Designing a minibinder against Enterocin A Immunity

A lone tyrosine stands out on one helix of Enterocin A Immunity, a protein from Streptococcus, with a leucine about a turn away and charged side chains nearby. This surface is the target of a 92-residue minibinder.

Target sequence: MGKLVKEDLLNNVYDLVLSAETKEEERQVLLVFKNAVEAGKDFDKSVEKLASDLRKIGVKNISEKTKMSPNVNDFYKKISSYGLFEENLARGLAATGVIFH

Starting binder sequence: SERARERERERQRERERARKRDAGVPRGSPEYLRALRELQRAVRRIQRAAAAGAYSKVKRRLLNRLAEKVNSGKLSLAEVRFLYSLIQDLFP

Co-folded model of the target and the binder:
């Protein structure tokens, strides 16, 4: 993974952690990611886990008729396509991230 | 459980109401200025600790983003209070 992509993702996470608009459940998932990176864990796996955790929050929100924070939702779209983008480049396909309905 | 989820939703609604009240406090008010000075003092203490080697590279970058927000001149009282509480957890 490129150094600039990692730095951009981390800066985005820092901004989300520091935003009062970020819901507490969302902030906790972002903090788990920050702590994993701080501990030296695999970055790509940590991003995949973060995307999975945010997806679970999104599913829970649908059943509870609540919404993900707009800034976190935008971030989720970005990272949910992260692994798909690399997989589709390897297969020679363009991919689109899909947001749950 | 249903009760645990409902209690969490109620706490969320209470926090939202408090944030709305604080968002209306003028930046020139004594309450605002007192809260902002406390936050600025805490950030300066953390910056000094960072300069002395207290924090990881990841925490130092987070601190830089925090300092930018605090110096922006654009925080509401709600945001000032939120950041003050948050930094106690992030920079023990």
């Amino acid at each position: 993974m490129g150094k600039l992509v990692k730095e951009d993702l981390l800066n985005n996470v820092y901004d989300l952690v520091l935003s009062a608009e970020t819901k507490e459940e969302e902030r906790q998932v972002l903090l788990v990611f920050k702590n994993a990176v701080e501990a030296g864990k695999d970055f790509d796996k940590s991003v995949e886990k973060l995307a999975s955790d945010l997806r679970k929050i999104g599913v829970k929100n649908i059943s509870e008729k609540t919404k993900m924070s707009p800034n976190v939702n935008d971030f989720y779209k970005k990272i949910s396509s992260y692994g798909l983008f690399e997989e589709n480049l390897a297969r020679g396909l363009a991919a689109t991230g899909v947001i749950f309905h | 459980s249903e009760r645990a989820r409902e209690r969490e939703r109620e706490r969320q609604r209470e926090r939202e109401r408090a944030r709305k009240r604080d968002a209306g406090v003028p930046r020139g008010s004594p309450e605002y200025l007192r809260a902002l000075r406390e936050l600025q003092r805490a950030v300066r203490r953390i910056q000094r600790a960072a300069a002395a080697g207290a924090y990881s590279k990841v925490k130092r970058r987070l601190l830089n983003r925090l300092a930018e927000k605090v110096n922006s001149g654009k925080l509401s009282l709600a945001e000032v209070r939120f950041l003050y509480s948050l930094i106690q957890d992030l920079f023990p």

All structures and binding outcomes here are computational estimates, and none has been measured.

At the start, binder helix 3 lies across that tyrosine and leucine, the target's Y14 and L18, while helix 4 meets L18 and its neighbors. Each mutant is made from the incumbent, the best design so far, and compared with it. Changes are always in the binder.

1. Problem: What does L66->S/K69->A do in helix 3? Solution: Predicted binding is greatly reduced, and the starting design stays. Both original side chains rest against target L18, whereas the mutant has no reliable placement. Shortening them probably strips nonpolar cover from that leucine, though neither change can be blamed alone.

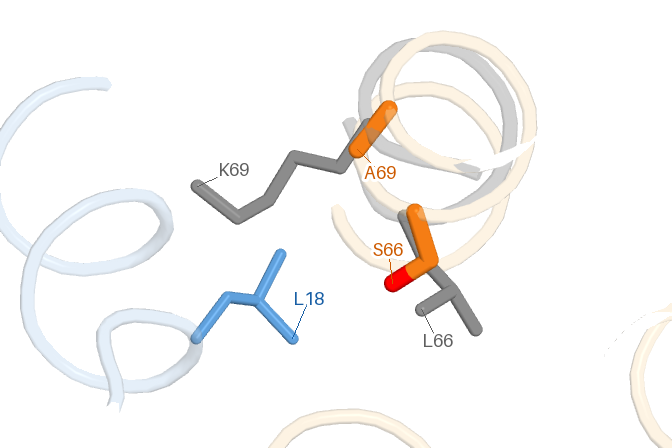
L66->S/K69->A is laid onto the earlier design's pose beside target L18, with old side chains gray, new ones orange and target residues blue. The close-ups each come from a single predicted structure, whose polar contacts are dashed; the description keeps to bonds found in a majority of the models.

2. Problem: How does R65->H, also in helix 3, fare? Solution: It is predicted to be neutral and is not kept. Arginine lies against target N11 and Y14 and forms a salt bridge with D15. Histidine keeps that packing and hydrogen-bonds to N11 and D15, which may make up for the lost charge pair.

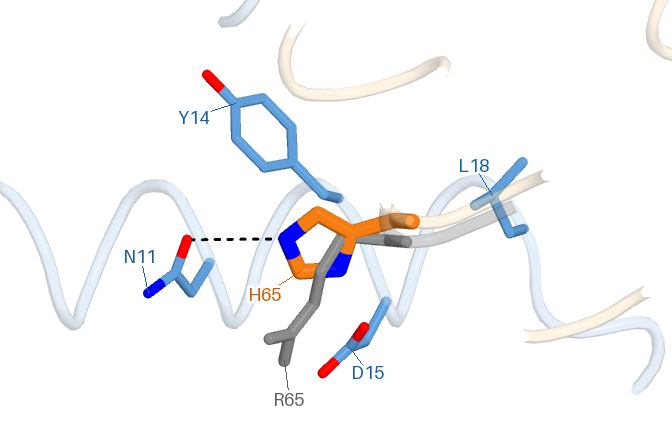
R65->H is shown with target N11, Y14, D15 and L18.

3. Problem: What about R61->S/L90->F, in helices 3 and 4? Solution: This mutant is predicted to bind worse and is dropped. Binder R61 pairs with target E7 and touches Y14, while binder L90 only grazes target V17, L18 and L31. The mutant's pose is uncertain, so the cause could be the lost arginine, the bulkier ring or both.

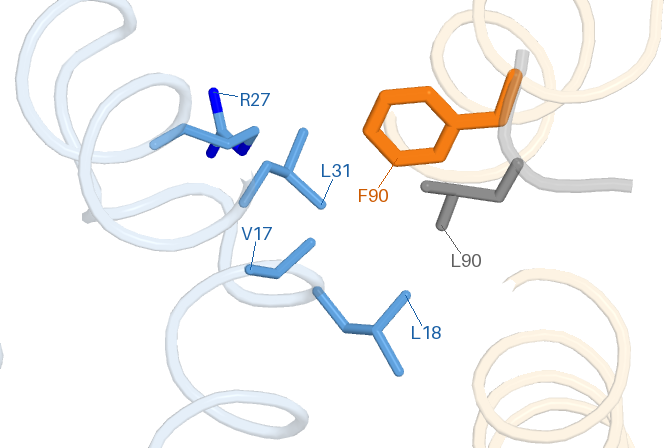
L90->F is shown with target V17, L18, R27 and L31.

4. Problem: What happens in helix 1 with R5->W/E8->G? Solution: Predicted binding is improved, making this the incumbent. The old residues hardly engage the target, but tryptophan spreads its broad ring against target E25, I57 and K60. Glycine makes little contact, though removing a glutamate may ease repulsion near target E24 and E25. Binder R11 and Q12 also gain contacts, and credit belongs to the two changes together.

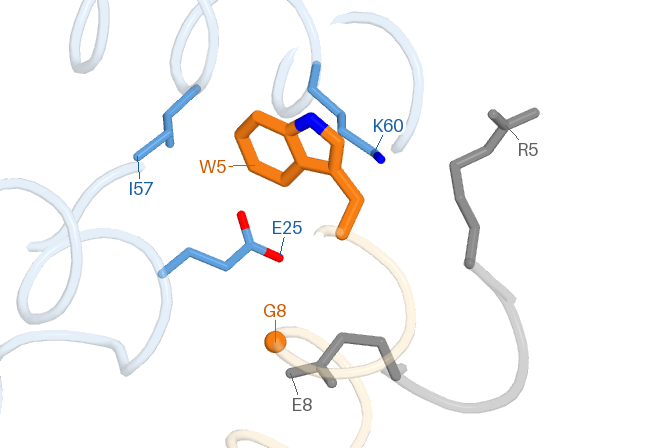
R5->W/E8->G is shown with target E25, I57 and K60, the old binder laid onto the new pose.

5. Problem: How does Q12->E, further along helix 1, compare? Solution: The change is predicted to be deleterious, so glutamine stays. Both residues touch target K23 and hydrogen-bond to the backbone of E24, but glutamate loses the packing against E24. A negative charge is plausibly unwelcome beside that acidic side chain.

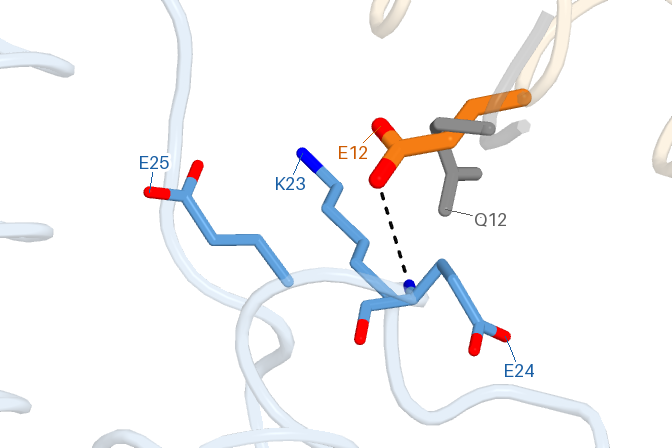
Q12->E is shown with target K23, E24 and E25.

6. Problem: What is the effect of W5->I? Solution: Predicted binding is reduced, and the incumbent holds. Isoleucine still reaches target I57 but gives up E25 and K60, and some contacts elsewhere disappear too. In this pose, a compact hydrophobic side chain seems unable to span the surface that tryptophan covers.

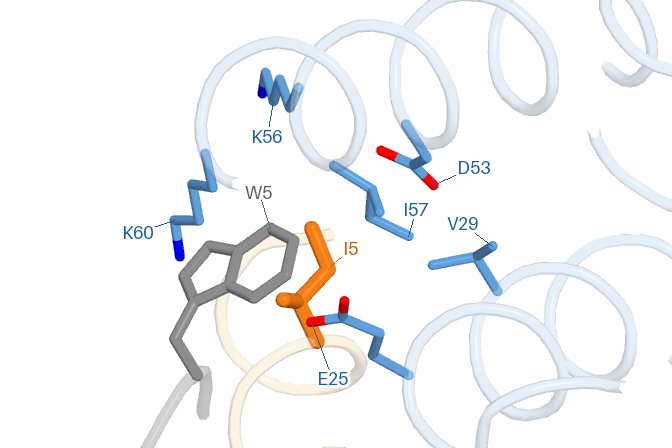
W5->I is shown with target residues including E25, I57 and K60, the old binder laid onto the new pose.

7. Problem: Back in helix 3, what does K69->V do? Solution: The mutant is predicted to bind far worse and is discarded. Lysine leans on target L18, and with valine no dependable pose emerges. Lysine's long hydrocarbon stem may offer reach that valine, like the earlier alanine, lacks, although its charge could matter too.

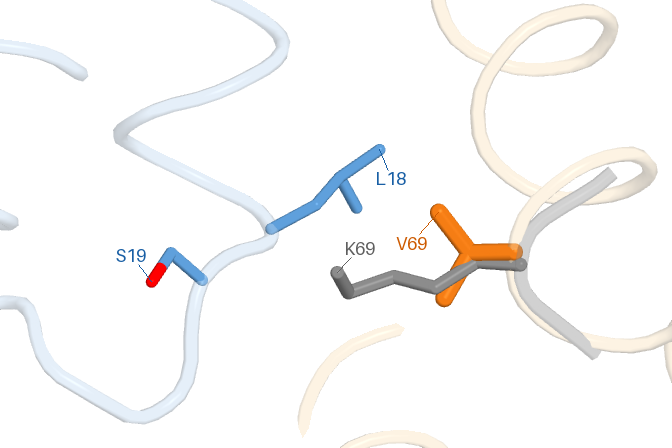
K69->V is shown with target L18 and S19.

8. Problem: And R61->L, in the same helix? Solution: It is predicted to be beneficial and joins the incumbent. By this stage binder R61 touches target Y14 without its original salt bridge to E7. Leucine keeps the same partner, so the contacts alone do not explain the gain. A less flexible, uncharged side chain may simply suit the aromatic ring better.

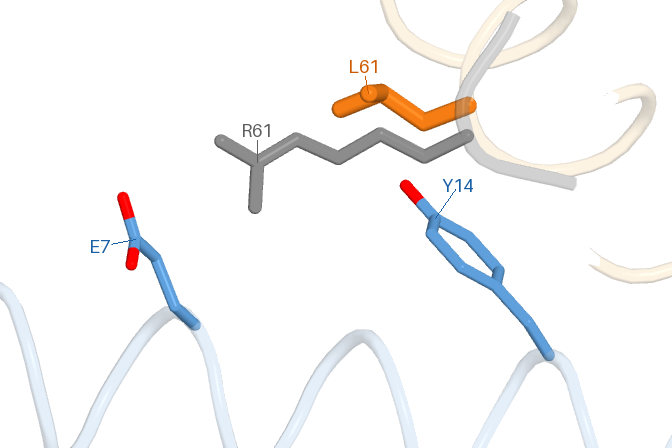
R61->L is shown with target E7 and Y14.

9. Problem: What follows from V58->Y, near the start of helix 3? Solution: Predicted binding is essentially unchanged, and valine stays. Valine touches target Y14, K34 and E38, while tyrosine meets L10, V37 and E38 and makes a backbone hydrogen bond to Y14. Target E38 gains a salt bridge with binder K59 but loses binder S56, so the exchanges may cancel.

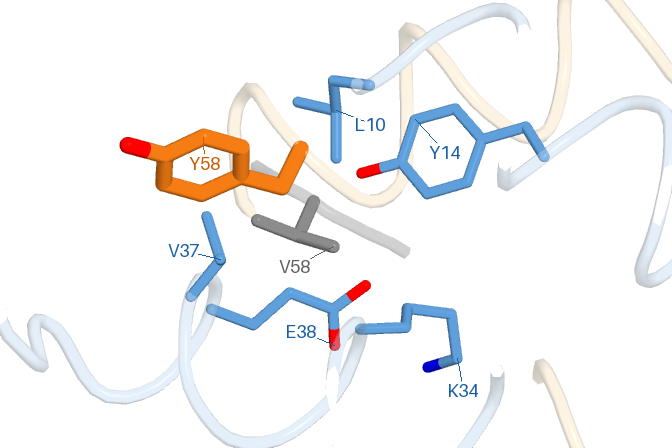
V58->Y is shown with target L10, Y14, K34, V37 and E38.

10. Problem: How does R9->A/L62->F, in helices 1 and 3, perform? Solution: The pair is predicted to be deleterious and is set aside. Alanine gives up salt bridges with target E25 and E64. Phenylalanine adds target V17 and K34 to leucine's partners, Y14 and L18, but binder S56 and V58 lose contacts. Lost charge pairing or crowding by the ring could each be responsible.

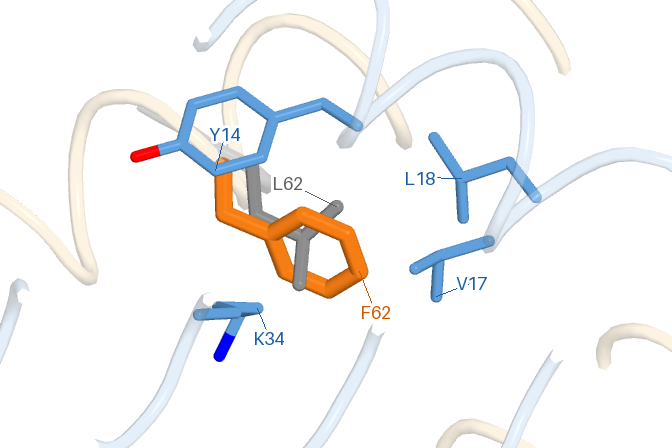
L62->F is shown with target Y14, V17, L18 and K34.

11. Problem: What does W5->R/R15->F do to helix 1? Solution: This mutant is predicted to bind better and becomes the incumbent. Position 5 leaves target E25 and K60 for Q28. Position 15 trades a polar network, including a salt bridge to target E24 and a like-charge approach to R27, for packing against A20. Binder Q12 now hydrogen-bonds to target R27 and the A20 backbone, and binder R19 pairs with target E21. The helix appears to settle into an arrangement that no longer needs tryptophan, though neither change is tested alone.

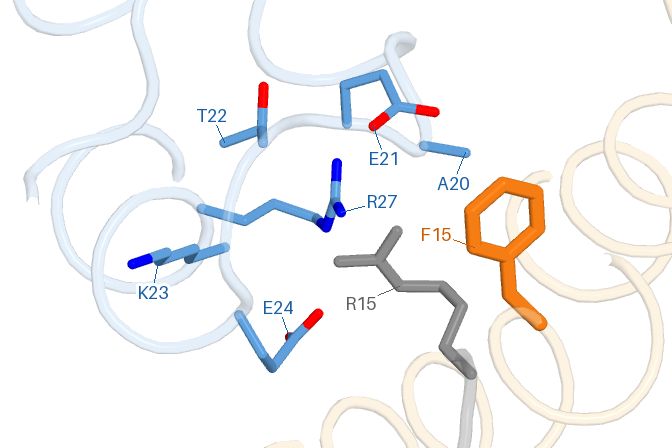
R15->F is shown with target A20, E21, T22, K23, E24 and R27.

12. Problem: What about S56->N/L83->Y, in the loop before helix 3 and in helix 4? Solution: Predicted binding is sharply reduced, so neither is kept. Asparagine preserves serine's contacts with target E38, and tyrosine keeps leucine's packing against target L18 while adding a hydrogen bond to its backbone. Binder F82 loses target R27, but the contacts do not readily explain so large a drop.

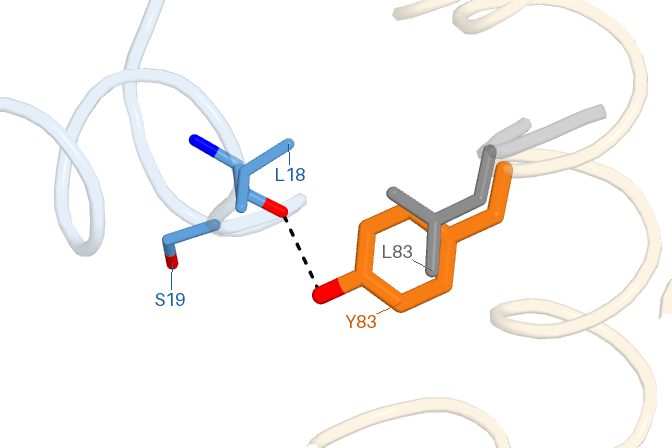
L83->Y is shown with target L18 and S19.

13. Problem: How does S56->R/L62->K compare? Solution: It is predicted to be strongly deleterious, and the incumbent stands. Binder S56 hydrogen-bonds to target E38, and binder L62 sits against target Y14 and L18. The mutant cannot be placed with confidence. Putting a charge against that nonpolar pair is a likely cost, although the loop change may contribute.

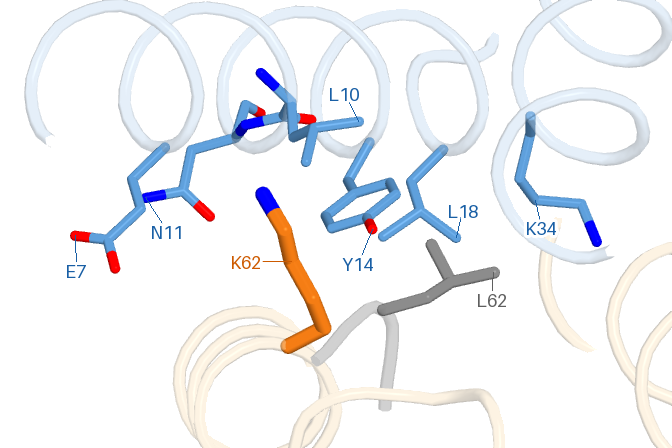
L62->K is laid onto the earlier design's pose, with target residues including Y14, L18 and K34.

14. Problem: What comes of V58->I/L86->I, in helices 3 and 4? Solution: Predicted binding is about the same, and the pair is not adopted. Position 58 keeps target V37, leaves K34 and E38, and meets Y14 through a backbone hydrogen bond. Position 86 leaves target L18 and only brushes V17 and R27. These conservative swaps seem tolerated despite the thinner packing.

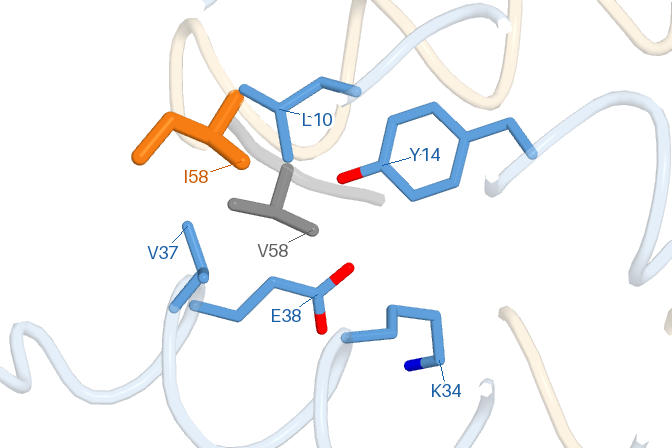
V58->I is shown with target L10, Y14, K34, V37 and E38.

15. Problem: What does R65->E/F82->L do in those same helices? Solution: The mutant is predicted to bind much worse and is rejected. Binder R65 pairs with target D15, and binder F82 lies against target A20 and R27. No trustworthy pose remains after the changes. Glutamate may repel D15, and leucine may cover less surface than the ring, but their effects cannot be separated.

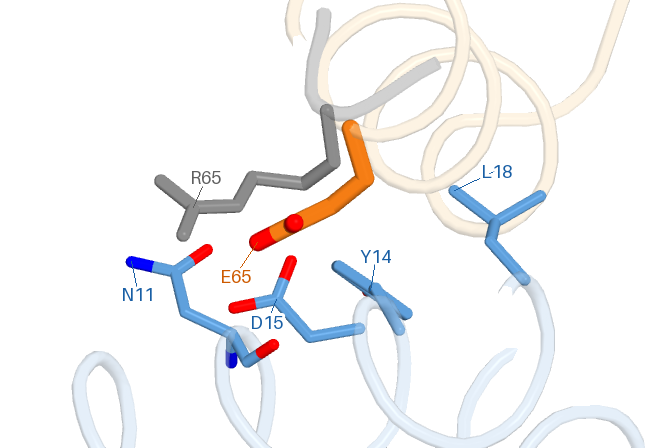
R65->E is laid onto the earlier design's pose, with target N11, Y14, D15 and L18.

16. Problem: How does V58->E/R65->V fare in helix 3? Solution: The pair is predicted to be neutral, leaving the incumbent in place. Glutamate keeps target V37 and makes a backbone hydrogen bond to Y14, but leaves K34 and E38. Valine at 65 loses the salt bridge yet touches target N11, Y14, D15 and L18. Binder K69 takes over the pairing with D15, which may compensate.

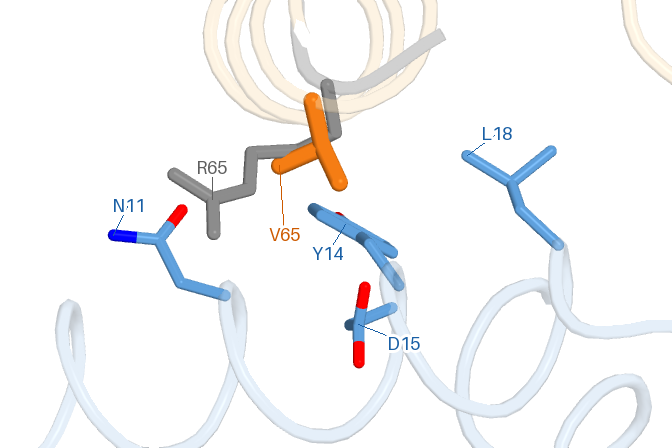
R65->V is shown with target N11, Y14, D15 and L18.

The best design overall is mutant 11, which has a confidently modelled interface and is predicted to bind far better than the start. It carries E8->G/R15->F/R61->L, with position 5 back at arginine.

Final binder sequence: SERARERGRERQREFERARKRDAGVPRGSPEYLRALRELQRAVRRIQRAAAAGAYSKVKRLLLNRLAEKVNSGKLSLAEVRFLYSLIQDLFP

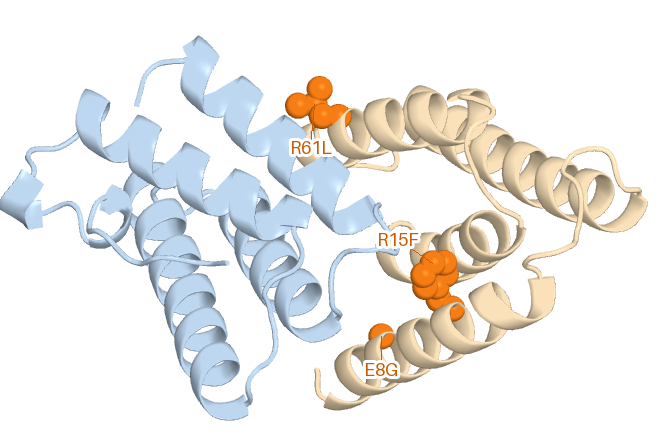
The whole final complex shows the target in pale blue and the binder in pale orange, with side chains that differ from the start as orange spheres.

What does this target want from a binder? The predictions favor nonpolar cover over target Y14 and L18, supplied by binder leucines 61, 62, 66 and 83 and the long stem of K69. Beside that core, they favor binder F15 against target A20, with F82 alongside, and a neutral glutamine at binder position 12. The evidence for G8, F15 and several core residues comes only from paired changes.

The edges look more forgiving. Binder position 58 accepts varied side chains, and 65 tolerates histidine or valine in mutants where target D15 keeps a polar partner. The predictions argue against shortening binder K69 or making position 12 acidic. With less certainty about the individual culprit, they also disfavor lysine or phenylalanine at 62, glutamate at 65, serine at 66, leucine at 82 and tyrosine at 83.